A binder for this site on human Growth hormone-regulated TBC protein 1 (Rab-GAP TBC domain) has to cover a mostly helical surface of aliphatic and aromatic side chains while accommodating the charged residues around them. All structures and changes in binding described here are predicted, not measured.

Target sequence: GVPLEHRARVWMVLSGAQAQMDQNPGYYHQLLQGERNPRLEDAIRTDLNRTFPDNVKFRKTTDPCLQRTLYNVLLAYGHHNQGVGYCQGMNFIAGYLILITNNEEESFWLLDALVGRILPDYYSPAMLGLKTDQEVLGELVRAKLPAVGALMERLGVLWTLLVSRWFICLFVDILPVETVLRIWDCLFNEG

Starting minibinder, 83 residues: MKDKFKGFKLREFVWDILEDKHGNPLKGLLIIIASLYYDLMGEKPDIEEILKKSDEEVEEKAEEILSKFNGEVFKKLEKKVLN

The binder meets the target mainly through helices 1, 2, 4 and 5. Each variant is made from, and compared with, the parent sequence, meaning the best design up to that point.

Introduced into the parent sequence, V81->H produces no net change in predicted binding. V81, in helix 5, rests against target S164 and R165. The histidine variant cannot be placed reliably, so contacts do not explain the tolerance. Valine stays.

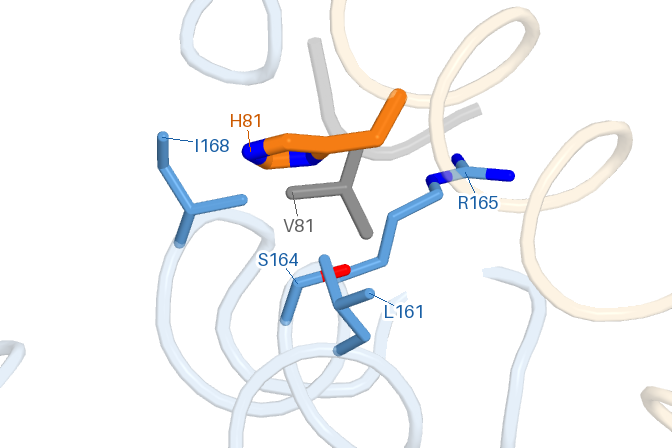
V81->H beside target L161, S164, R165 and I168, with the old side chain gray, the new one orange and target residues blue. Throughout, dashed lines are the polar contacts of just the one model drawn; the text goes by what most predictions agree on, which may be fewer bonds.

With F8->K, the modelled complex seems slightly more tightly bound. In helix 1, a ring lying against target L187 gives way to a lysine that only grazes target E190. A positive charge may suit that acidic neighbor, though no salt bridge appears. Binder I32 and L66 also pick up target F171 and M152, respectively. K8 is carried forward.

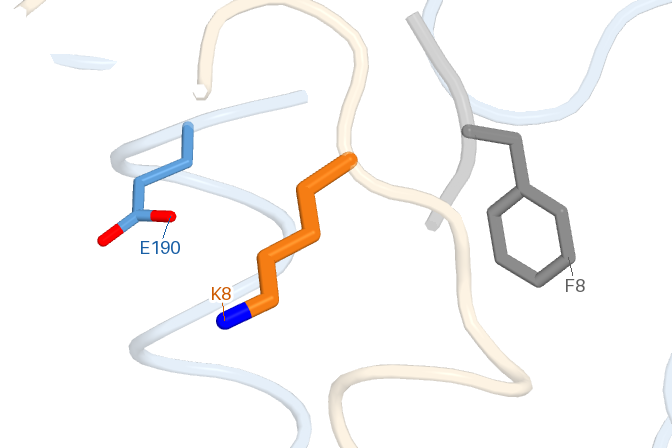
F8->K near target E190, with the old binder laid onto the new pose.

If R11->Y is made, binding is predicted to be poorer. R11, in helix 1, forms a salt bridge with target D133 and lies along target V136 and L137. The tyrosine variant has no dependable placement, but a rigid, bulky ring plausibly fits here less well than a flexible chain. The change is dropped.

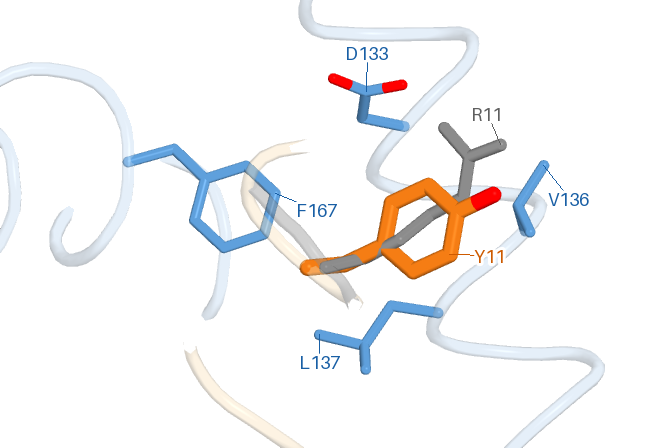
R11->Y with target D133, V136, L137 and F167.

Under G7->Q, predicted binding is worse. The helix 1 glycine hardly reaches target E190, whereas glutamine hydrogen-bonds to the backbone of target I118. Despite some gains elsewhere, binder R11 loses target L137 and binder W15 loses target V141 and L145, so the new bond may come at the price of hydrophobic packing. Glycine stays.

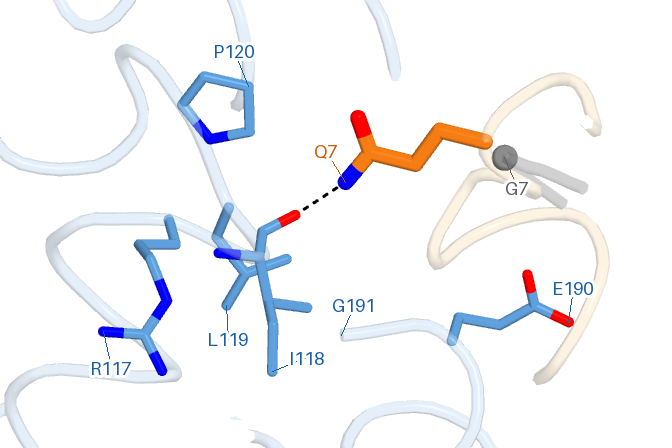
G7->Q with target R117, I118, L119, P120, E190 and G191.

For E63->I in the binder, the computed verdict is worsened binding. E63, in helix 4, sits against target L151 and forms a salt bridge with target R154. Isoleucine cannot pair with that charge, which is a likely cost, although the variant's geometry is uncertain. The parent sequence keeps E63.

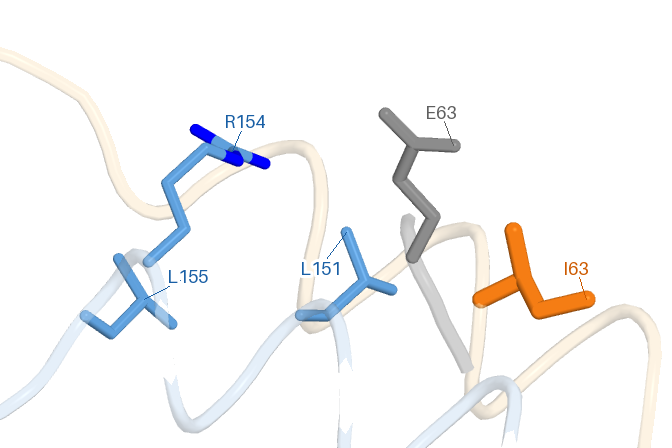
E63->I with target L151, R154 and L155.

Introduced together, R11->I/W15->M produce a predicted loss in binding. I11 keeps the arginine's neighbors, adds target F167 and hydrogen-bonds through its own backbone to target D133, but the salt bridge is gone. One turn along helix 1, W15 covers target L140, V141 and L145, while methionine reaches only L140. The binder also shifts. Reduced hydrophobic cover may contribute, but the changes cannot be judged separately, and neither is kept.

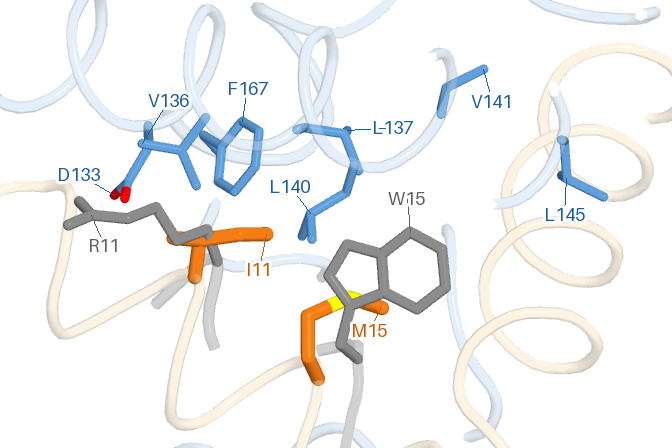
R11->I/W15->M with target D133, V136, L137, L140, V141, L145 and F167.

With L10->V, the modelled complex seems just as tightly bound. The shorter helix 1 side chain retains target F167 and L187 but lets go of Y122. Elsewhere, new contacts from binder M1 and F5 may offset losses at binder K21, I32 and I33. Leucine remains in the parent sequence.

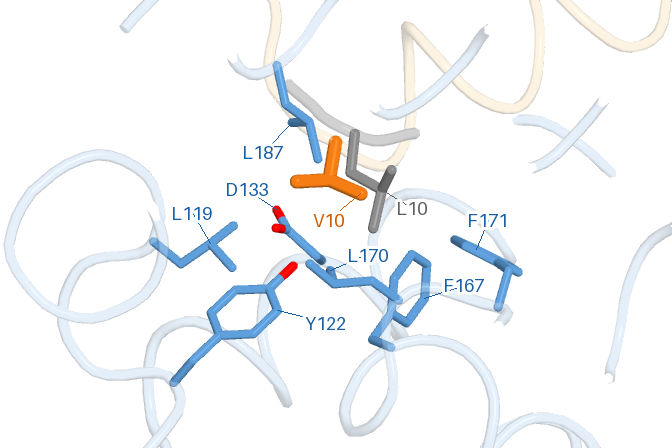
L10->V with target residues including Y122, F167, F171 and L187.

If S67->I is made, binding is expected to be far poorer. This helix 4 serine only brushes target L155, and the variant yields no trustworthy arrangement, so contacts leave the size of the loss unexplained. There may be too little room for a larger, branched side chain. Serine stays.

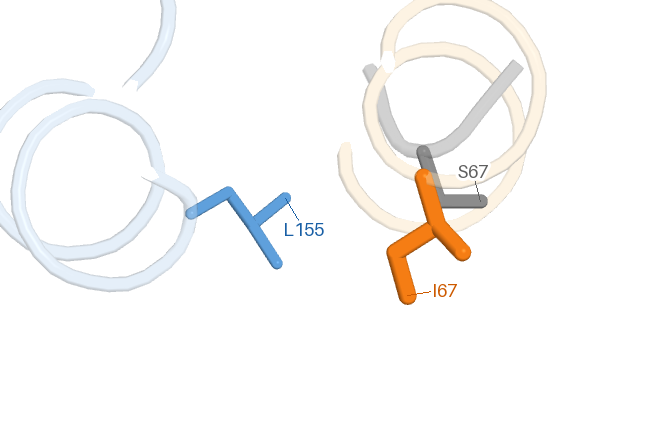
S67->I beside target L155.

Under V14->F, predicted binding is better. Valine in helix 1 touches only target F171, while phenylalanine spans target L137, F171 and L175, probably filling hydrophobic space that valine leaves open. The binder shifts and trades other contacts, with its L10 gaining target F171 and its W15 losing target V141. F14 joins K8 in the parent sequence.

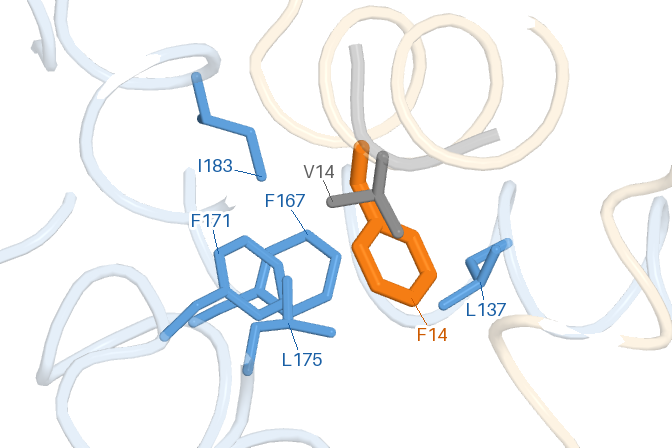
V14->F with target L137, F167, F171, L175 and I183.

The computed verdict on D20->Y is slightly worsened binding. D20, in helix 1, forms a salt bridge with target R182. Tyrosine leans against the same arginine without complementing its charge, and that packing, along with new contacts near the binder's N terminus, may partly make up for the lost pair. Aspartate stays.

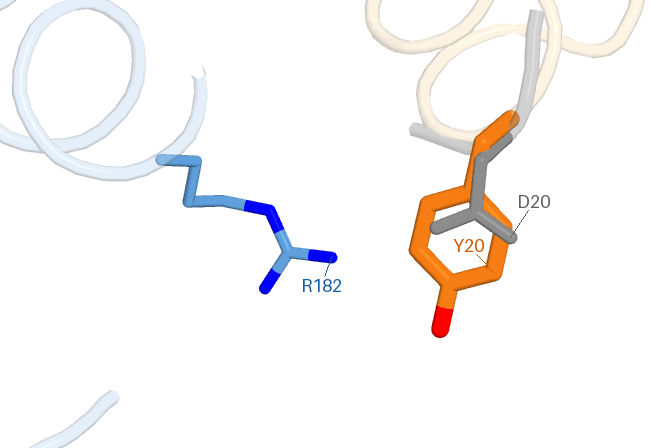
D20->Y beside target R182.

Introduced into the parent sequence, G7->L/I32->L produce a loss in predicted binding. L7 reaches target E190 where glycine has no lasting contact. In helix 2, L32 meets target W166, I174 and L175, just as isoleucine does. The binder shifts, and among other exchanges its L10 loses target F171 and its F14 loses target L175. The result agrees with a preference for glycine at position 7, but either change could be responsible. Both are dropped.

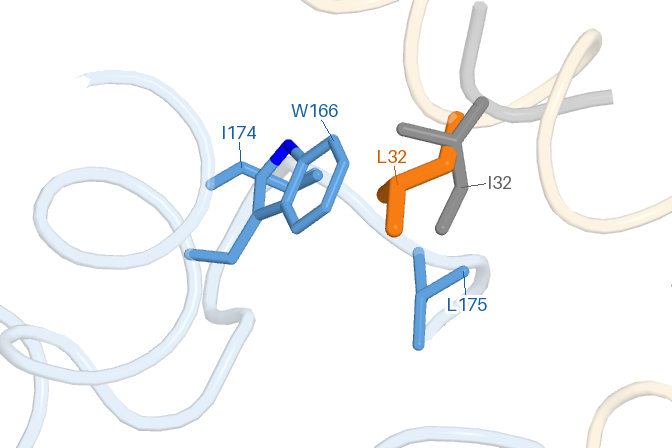
I32->L with target W166, I174 and L175.

With R11->N/N70->K, the modelled complex seems more tightly bound. N11 replaces the salt bridge to target D133 with a hydrogen bond to that residue's backbone, and nestles against target V136, L137 and F167. In a binder loop, N70 skims target R154, while K70 has no persistent partner. As the binder shifts, its K9 pairs with target E190, its F14 gains target W166 and its W15 regains target V141. A compact residue at position 11 may let helix 1 seat better, but neither change is tested alone. Both are carried forward.

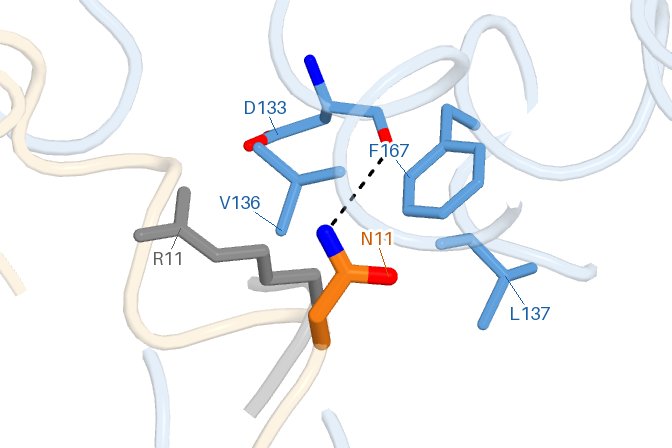
R11->N with target D133, V136, L137 and F167.

If K9->R/D20->Q are made, binding is predicted to be poorer. Both helix 1 positions exchange salt bridges for hydrogen bonds. R9 bonds to the backbone of target E190 and touches target G191, instead of pairing with the E190 carboxylate, and neutral Q20 bonds to target R182. The binder shifts, and its F14 loses target L137 and W166. Lost charge pairing and lost packing may both matter, with each change's share unknown. Neither is kept.

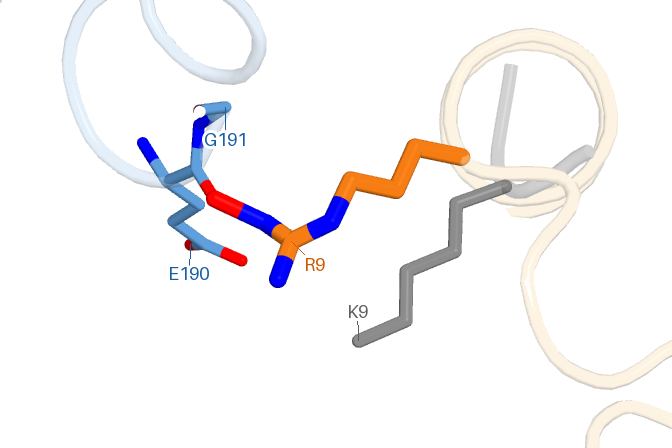
K9->R with target E190 and G191.

Under D20->E, predicted binding is worse. Glutamate preserves the salt bridge to target R182, so charge alone does not account for the preference. Binder W15, L26 and I33 lose target L145, V148 and L162, respectively, suggesting that accommodating the longer side chain disturbs packing farther away. D20 stays.

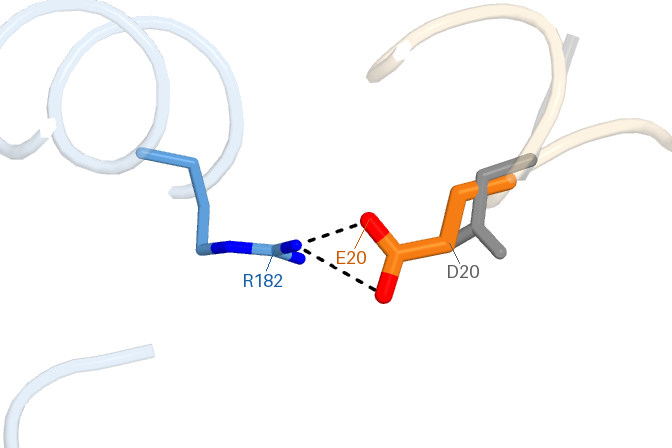
D20->E beside target R182.

For N11->A, the computed verdict is slightly worsened binding. Alanine still contacts target V136, L137 and F167, and its backbone hydrogen-bonds to target D133, but it has no side-chain amide to offer. The binder shifts, breaking the salt bridge from its K9 to target E190 and the contact from its F14 to target W166. The retained local packing may be why the cost is small. Asparagine stays.

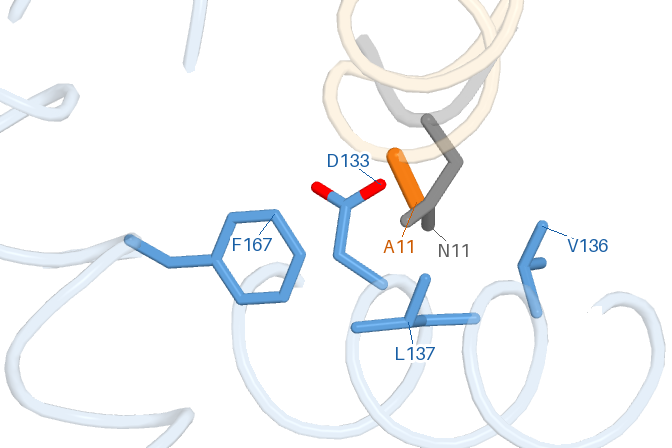
N11->A with target D133, V136, L137 and F167.

The best design of the series carries F8->K/R11->N/V14->F/N70->K. It is predicted to bind far better than the start, and its interface is modelled with confidence.

Final sequence: MKDKFKGKKLNEFFWDILEDKHGNPLKGLLIIIASLYYDLMGEKPDIEEILKKSDEEVEEKAEEILSKFKGEVFKKLEKKVLN

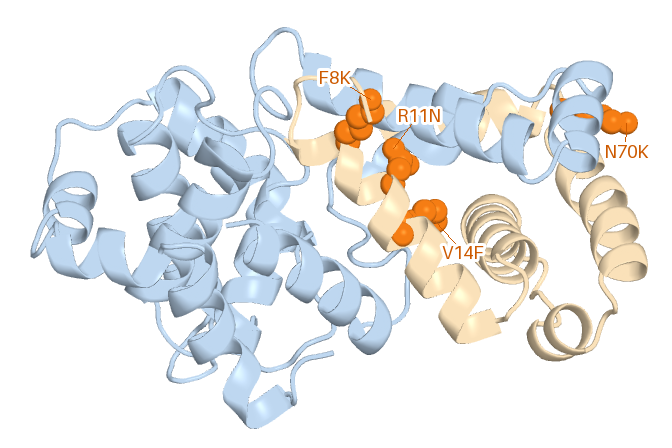
The whole final complex, with the target pale blue, the binder pale orange and side chains that differ from the start as orange spheres.

The predictions favor a hydrophobic face on binder helix 1, with an aromatic ring at position 14 reaching target L137, W166, F171 and L175. Binder L10, F13 and W15 flank it, and valine serves about as well at position 10. Binder L26, L29, I32, I33, L66, F74 and L77 extend the nonpolar surface in the model, although none is varied alone.

Around that face, the predictions favor aspartate at binder position 20 for target R182 and glutamate at 63 for target R154, with lysine slightly ahead of phenylalanine at 8. Lysine at 9 pairs with target E190, though it is tested only in a double change. Position 11 does best with a compact, polar asparagine, introduced alongside K70, and alanine is a little behind. The changes to avoid are isoleucine at 67 above all, isoleucine at 63, tyrosine at 11, longer or uncharged residues at 20 and, probably, sizeable side chains in place of G7.